# Designing a minibinder against a GyrI-like domain

This site posed a problem of mixed chemistry: aromatic side chains that favor burial lay among lysines and backbone groups that need water or polar partners. The target was a GyrI-like domain-containing protein from a Thermoplasmatota archaeon, and the binder an 81-residue miniprotein. All structures and binding effects described here were computed rather than measured.

Target: MTKIKDMDSKTFISLEYRGPIEDLPYKDYIKKLKKWAKKKKAKPYGKPFFFYYHPYEERDEDKFRIDVAKPIKNFRKGGDGYKIKFLPKMTYAAKNFKGTPSDHQEAFEEIYEWIEEEGYRPYGNRMEVIKRKPKMKKGELRIKSQLRIPVQKKV

Starting binder: MEEEIEKKLEELNKQLKEEIDKLAASSTSKDPDIINGPPKEYEEFMEKVGELIKEYQKYAPGSEFVQEGDKISPIKPPENN

This is the structural model for those sequences.
Amino acid sequence: MTKIKDMDSKTFISLEYRGPIEDLPYKDYIKKLKKWAKKKKAKPYGKPFFFYYHPYEERDEDKFRIDVAKPIKNFRKGGDGYKIKFLPKMTYAAKNFKGTPSDHQEAFEEIYEWIEEEGYRPYGNRMEVIKRKPKMKKGELRIKSQLRIPVQKKV
Amino acid sequence: MEEEIEKKLEELNKQLKEEIDKLAASSTSKDPDIINGPPKEYEEFMEKVGELIKEYQKYAPGSEFVQEGDKISPIKPPENN
Repeated sequence: MTKIKDMDSKTFISLEYRGPIEDLPYKDYIKKLKKWAKKKKAKPYGKPFFFYYHPYEERDEDKFRIDVAKPIKNFRKGGDGYKIKFLPKMTYAAKNFKGTPSDHQEAFEEIYEWIEEEGYRPYGNRMEVIKRKPKMKKGELRIKSQLRIPVQKKV
Repeated sequence: MEEEIEKKLEELNKQLKEEIDKLAASSTSKDPDIINGPPKEYEEFMEKVGELIKEYQKYAPGSEFVQEGDKISPIKPPENN
């Protein structure tokens, strides 16, 4: 079920992907992020994050943008497509997810509706914390994750 | 009225860039033996940057910040979700 949680401030190393999540070369992106972090001694930790920079209702694949990111414990200067992302301390609505990319829109819609019902408002970009490597199964990508939407309580 | 908000955002963005540049300069002079956790300088940086970002968010709700090379840029959430 959807819950309110808090996250301490975090720094990420990230790479931009443009396109549908089904075609996202997850293994290659994670390998690149880990290689960068090792080279820079930035000490990555935890699970990978996806950050979504298009509305959850968006249908035009040319407008899709997903940043693939890993939390890091050290600041290092980004460059050559490697961006350092800074997030402050925040509150978010969280829902565990297991399904396909086509299930994403409905799942996010449910969280947004729940947020409104509980007296919160969206306050940032949608996130997804990847719990295990996405797997192709019978031609469909299967994802196990936690969906997160930053929120602020309405006054 | 909106011009005053834009000036405030420009001022905050400048301050944020200054903090990132300060840490970057400090990091290049330091041994990467900070493997076990953030150094004091990094903790102070995260606190200051967090405060500046939260202040920025009062005028540009939900904005994130990214750094690449010598640039720091805000990213706003999509207006239509």

Each candidate was built from, and compared with, the reference, meaning the best design up to that point.

## The first strand and the helical face

Our calculations indicated that Q67→F/E68→N strongly disfavored complex formation, leaving no reliable pose. In the starting design, binder Q67 paired backbones with target I84, hydrogen-bonded to the backbone of target G78 and touched target F75. Binder E68 lay against target G79, G81 and K83. Phenylalanine has no side-chain hydrogen-bonding groups and asparagine has less reach than glutamate, so either substitution could have unsettled this strand.

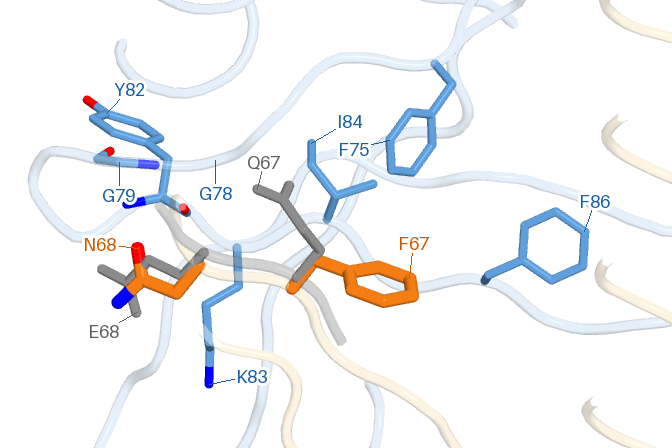
Binder Q67→F/E68→N near target F75, G78, G79, K83 and I84, with old side chains in gray, new ones in orange and target residues in blue. The close-ups each come from a single predicted structure, whose polar contacts are dashed; a bond that most other predictions lack is treated as absent in the text.

The binder was next changed by L23→M/Y42→F, and predicted binding improved. Binder M23 packed against target F75, as leucine had. Binder F42 kept tyrosine's contacts with target N74 and F75 and added T11 and K73. A flexible methionine and a ring without a hydroxyl may have fitted this patch more closely, though their contributions were not separated. This candidate became the reference.

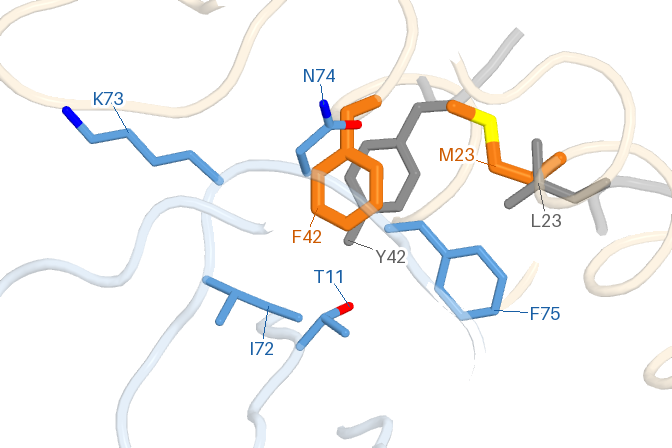
Binder L23→M/Y42→F beside target T11, K73, N74 and F75.

Carrying S29→D/I53→Y, the binder was predicted to interact far more weakly, and no convincing complex emerged. Binder S29 had been in a loop without lasting target contact, whereas binder I53, in the second helix, had rested on target F86 and P88. Crowding by tyrosine was a plausible cause, but the aspartate could not be excluded.

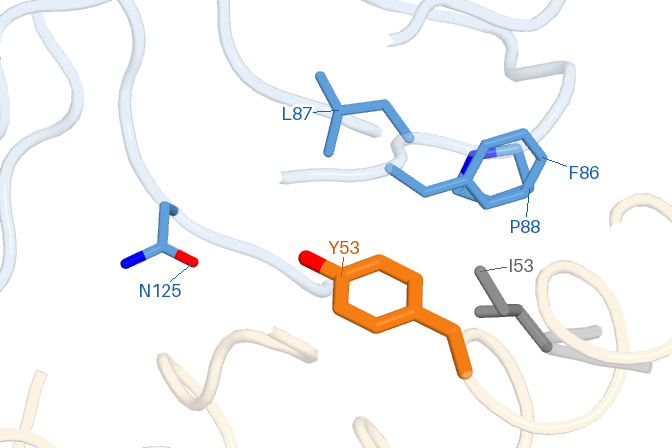
Binder I53→Y beside target F86, L87 and P88.

When I20→L/F42→W was introduced, the computed verdict was impairment. Binder L20 still met target F75 and F86. Binder W42 gained a hydrogen bond to the backbone of target K73 but lost phenylalanine's contact with target T11. The larger ring may have fitted less well, or leucine may have altered the packing of the first helix.

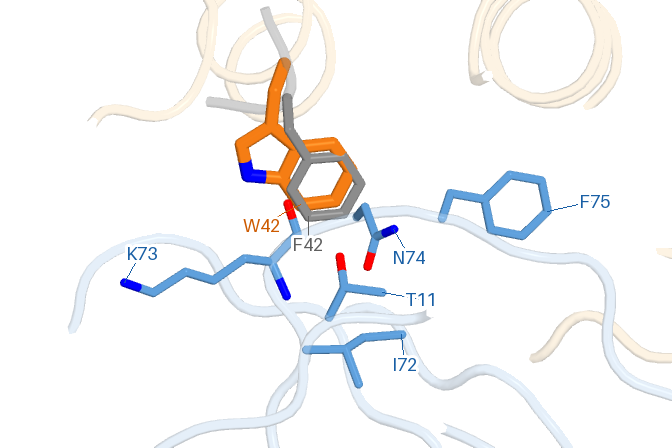
Binder F42→W among target T11, K73, N74 and F75.

## The loops and the second helix

Per the model, binding after V49→A/N81→S stayed about level. Alanine gave up binder V49's packing on target F86. At the binder's C terminus, serine only grazed target P122 and G124, where asparagine had hydrogen-bonded to target Y112 and N125. These contacts appeared dispensable, but the reference was retained.

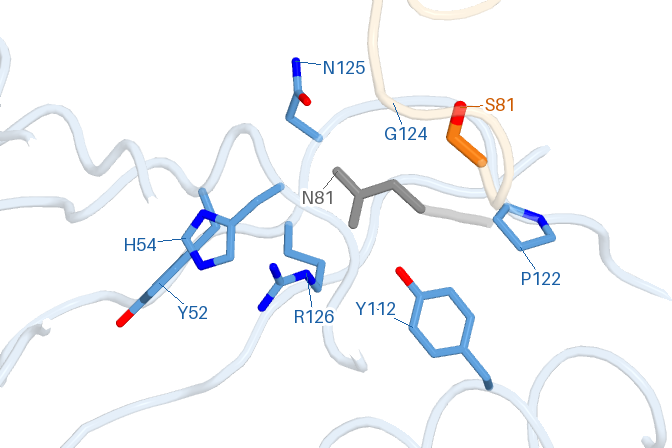
Binder N81→S near target Y112, P122, G124 and N125.

Calculations indicated that P61→W/P78→Y strongly disfavored the complex. Binder W61 kept proline's contact with target Y123 and added R121. Binder Y78 still touched target Y53, H54 and P55 and formed hydrogen bonds to Y112 and N125. Elsewhere, binder E68 lost its packing on target G79 and G81. Removing the prolines may have loosened the loops at a cost the new contacts could not repay.

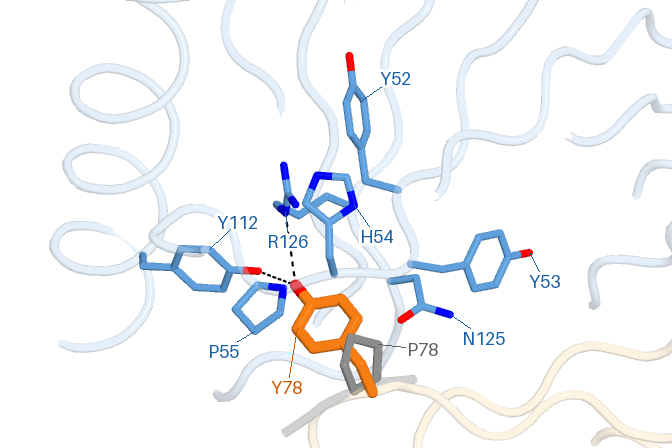
Binder P78→Y among target Y53, H54, P55, Y112 and N125.

The next substitution was I35→P, and what followed was a predicted enhancement. Isoleucine in this binder loop had no persistent partner, and proline merely brushed target K73, while binder M46 gained a backbone hydrogen bond to target S9. Direct contact explained little, but proline restricts the backbone and may have steadied the loop. This candidate became the reference.

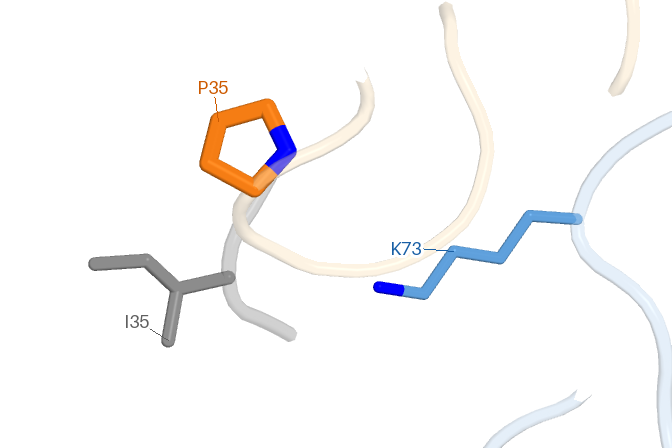
Binder I35→P near target K73.

With V49→K, the binder's modelled interaction was far weaker, and it could not be placed reliably on the target. Binder V49 had packed on target F86, so the substitution probably brought a long, charged side chain into a spot better suited to a small nonpolar one.

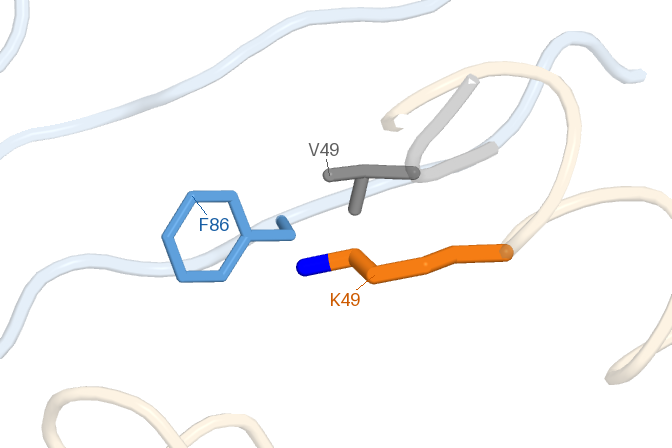
Binder V49→K beside target F86, with the candidate overlaid on the reference pose.

Introducing G62→M led to a large predicted impairment. Glycine, in the loop before the binder's first strand, had lightly touched target Y123 and G124. Methionine made a backbone hydrogen bond to Y123, but binder F42, M46 and K54 lost contacts with target T11, S9 and P88, respectively. The loop may have needed glycine's backbone freedom to keep the second helix seated.

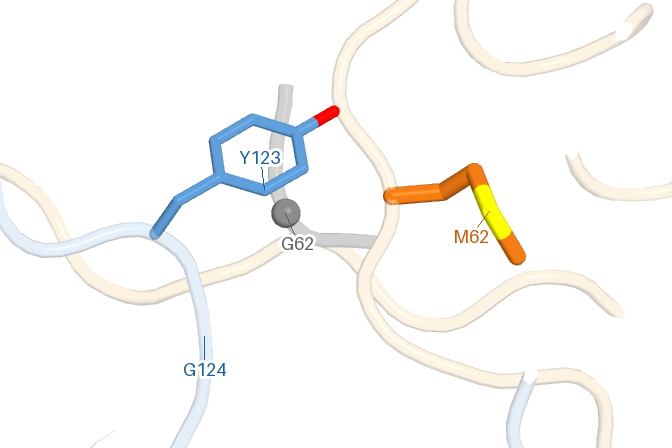
Binder G62→M near target Y123 and G124.

In the model, I53→R/E64→K moved binding sharply downward and left no dependable pose. Binder E64 had formed a salt bridge with target K85 and a hydrogen bond with target N125, so lysine could have turned attraction into repulsion. Arginine meanwhile put a charge where binder I53 had covered target F86 and P88. Either might have been enough.

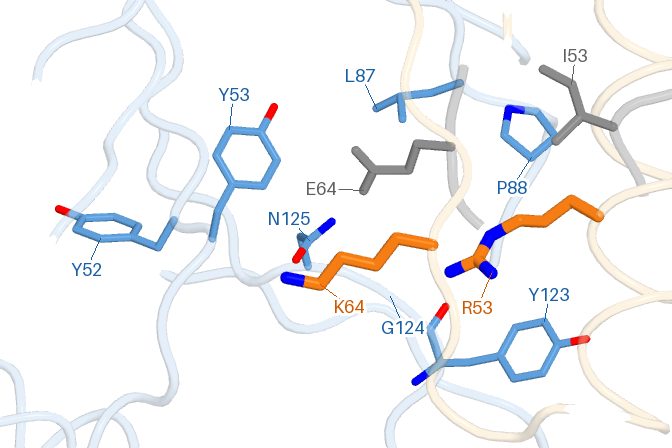
Binder I53→R/E64→K near target L87, P88 and N125, with the candidate overlaid on the reference pose.

## Around target F75, F86 and the neighboring loops

Our calculations indicated that A24→K strongly disfavored association. Alanine, in the binder's first helix, had packed against target F75 and K77. Lysine kept those contacts but brought its positive charge close to K77. Repulsion may have contributed, as may the bulk of a long side chain in a close-fitting position.

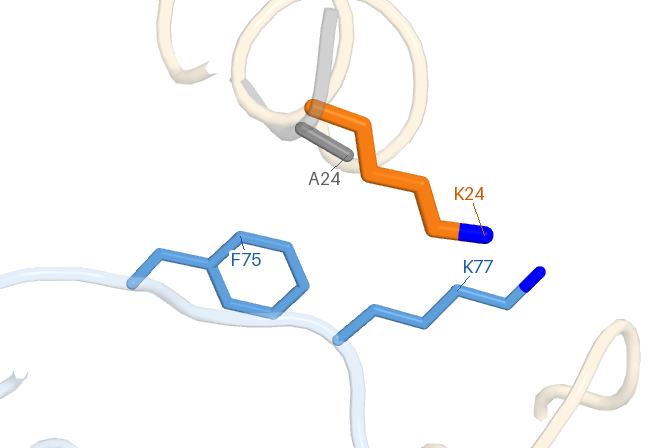
Binder A24→K beside target F75 and K77.

The binder was then altered by G37→V/G50→N, and computed binding was enhanced. Both glycines had made only glancing contact. In the binder's loop, V37 now packed on target F75, as did P35. In its second helix, N50 lay against target P88 and K89 and hydrogen-bonded to the K89 backbone. The pair seemed to add nonpolar cover for an aromatic ring and a polar partner for exposed backbone, although neither was tested alone. This candidate became the reference.

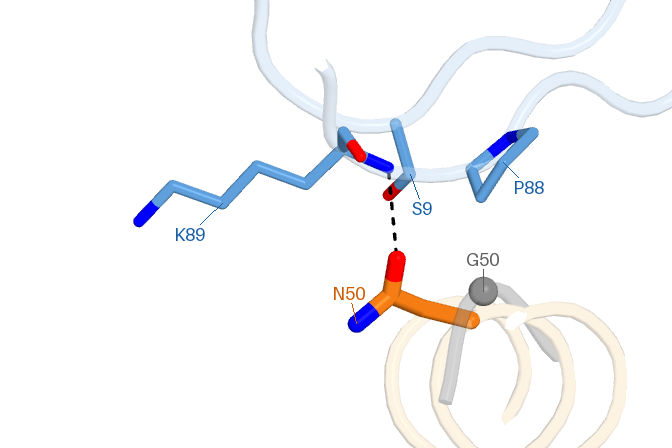
Binder G50→N near target S9, P88 and K89.

Bearing A24→E/V49→K, the binder was expected to bind much more weakly. Binder E24 formed a salt bridge with target K77, and binder K49 still touched target F86. However, binder V37 lost target F75, and binder F42 lost target K73 and N74. The new ion pair apparently could not compensate for disturbed packing.

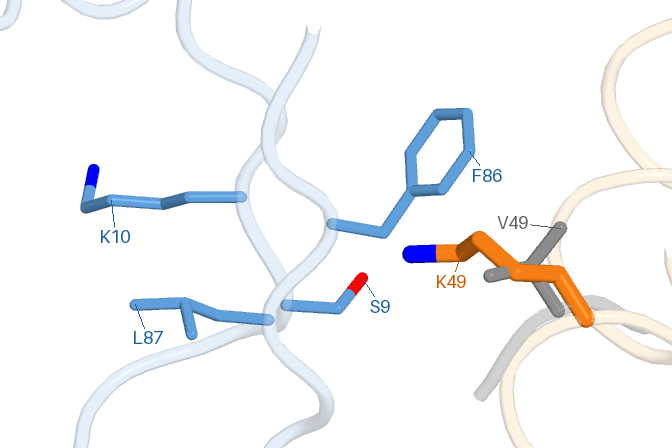
Binder V49→K among target S9, K10, F86 and L87.

When V49→K was made alone on this newer reference, the predicted verdict was a plain impairment. This time lysine had a defined place, touching target F86 as valine had and hydrogen-bonding to target S9 and the L87 backbone. Those bonds may not have repaid the cost of partly burying a charge.

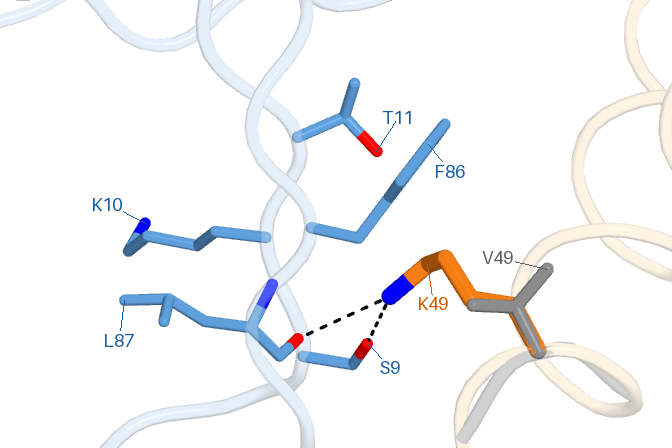
Binder V49→K near target S9, T11, F86 and L87.

Per the model, V66→T/N81→Q moved binding neither clearly up nor down. Threonine, similar in shape to valine, preserved the binder strand's packing on target K83 and K85. Binder Q81 kept contact with target Y112 and added a hydrogen bond to it, again suggesting a tolerant terminus. The reference was unchanged.

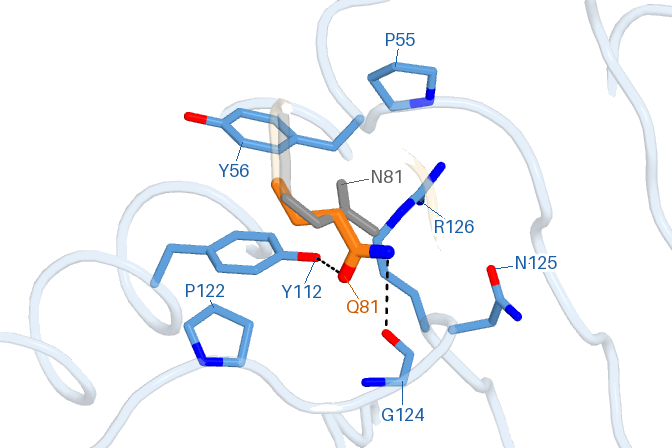
Binder N81→Q near target Y112, P122 and N125.

Calculations indicated that I53→K/Q67→W heavily disfavored complex formation, with no trustworthy pose. Lysine replaced the binder's nonpolar contact with target F86 and P88. Tryptophan added bulk where binder Q67 had lain against target K77 and bonded to the backbones of G78 and I84. Both positions had featured in earlier large losses, but always alongside another substitution, so blame could not be divided.

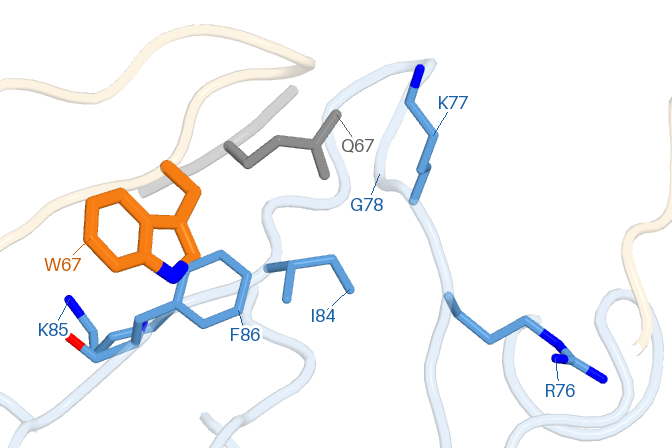
Binder Q67→W near target K77, G78 and I84, with the candidate overlaid on the reference pose.

The binder was changed by A24→E alone, and a large predicted impairment followed. Glutamate lost alanine's contact with target F75 and only skimmed target K77, while binder P35 and V37 also came away from F75. Since both charges fared badly here, size or polarity was a likelier explanation than the sign of the charge.

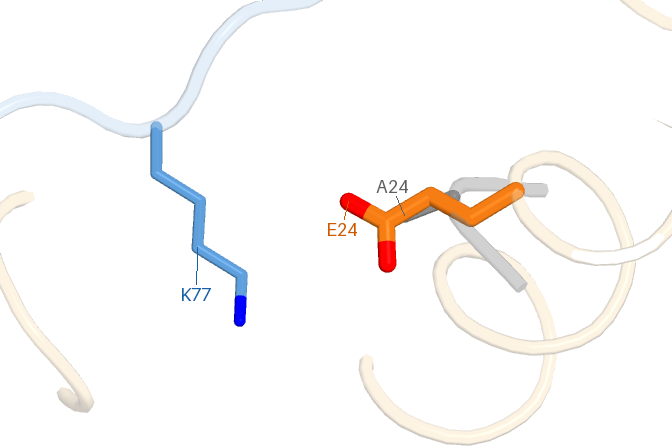
Binder A24→E near target K77, with the reference binder overlaid on the new pose.

## The interface as a whole

The best design carried L23→M/I35→P/G37→V/Y42→F/G50→N. It had a confidently modelled interface and was predicted to bind far better than the starting binder.

Final binder: MEEEIEKKLEELNKQLKEEIDKMAASSTSKDPDIPNVPPKEFEEFMEKVNELIKEYQKYAPGSEFVQEGDKISPIKPPENN

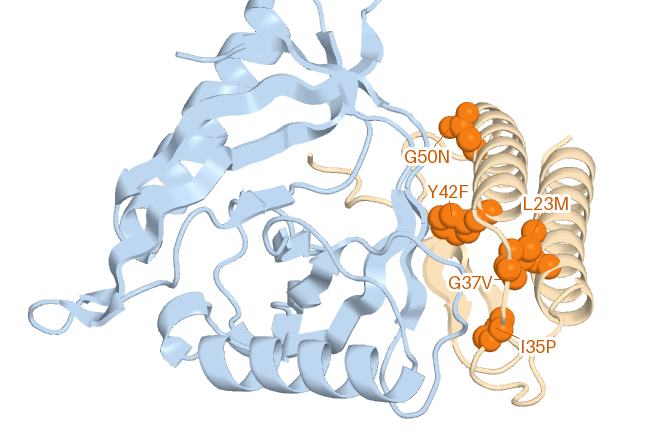
The final complex, with the target in pale blue, the binder in pale orange and side chains that differ from the start as orange spheres.

The predictions favored close nonpolar packing around two target phenylalanines. Target F75 was enclosed by binder I20, M23, A24, P35, V37, F42 and F45, with a small side chain preferred at 24. Target F86 was covered by binder I20, F45, V49, I53 and I72, with valine or alanine tolerated at 49.

Polar contacts framed these patches. Binder F65, Q67 and G69 paired backbones with target F86, I84 and G78, the acidic binder E64 met target K85, and binder N50 bonded to the backbone of target K89. The binder's loops fared best with proline at 35 and glycine at 62, while its positions 66 and 81 accepted modest changes.

The predictions argued against either charge at binder position 24 and against lysine at 49. Less conclusively, since the substitutions came in pairs, they disfavored bulky or charged replacements at binder position 53, aromatics at 67, tryptophan at 42, charge reversal at 64 and loss of the prolines at 61 and 78. An added hydrogen bond or salt bridge was not enough to improve computed binding when the surrounding fit suffered.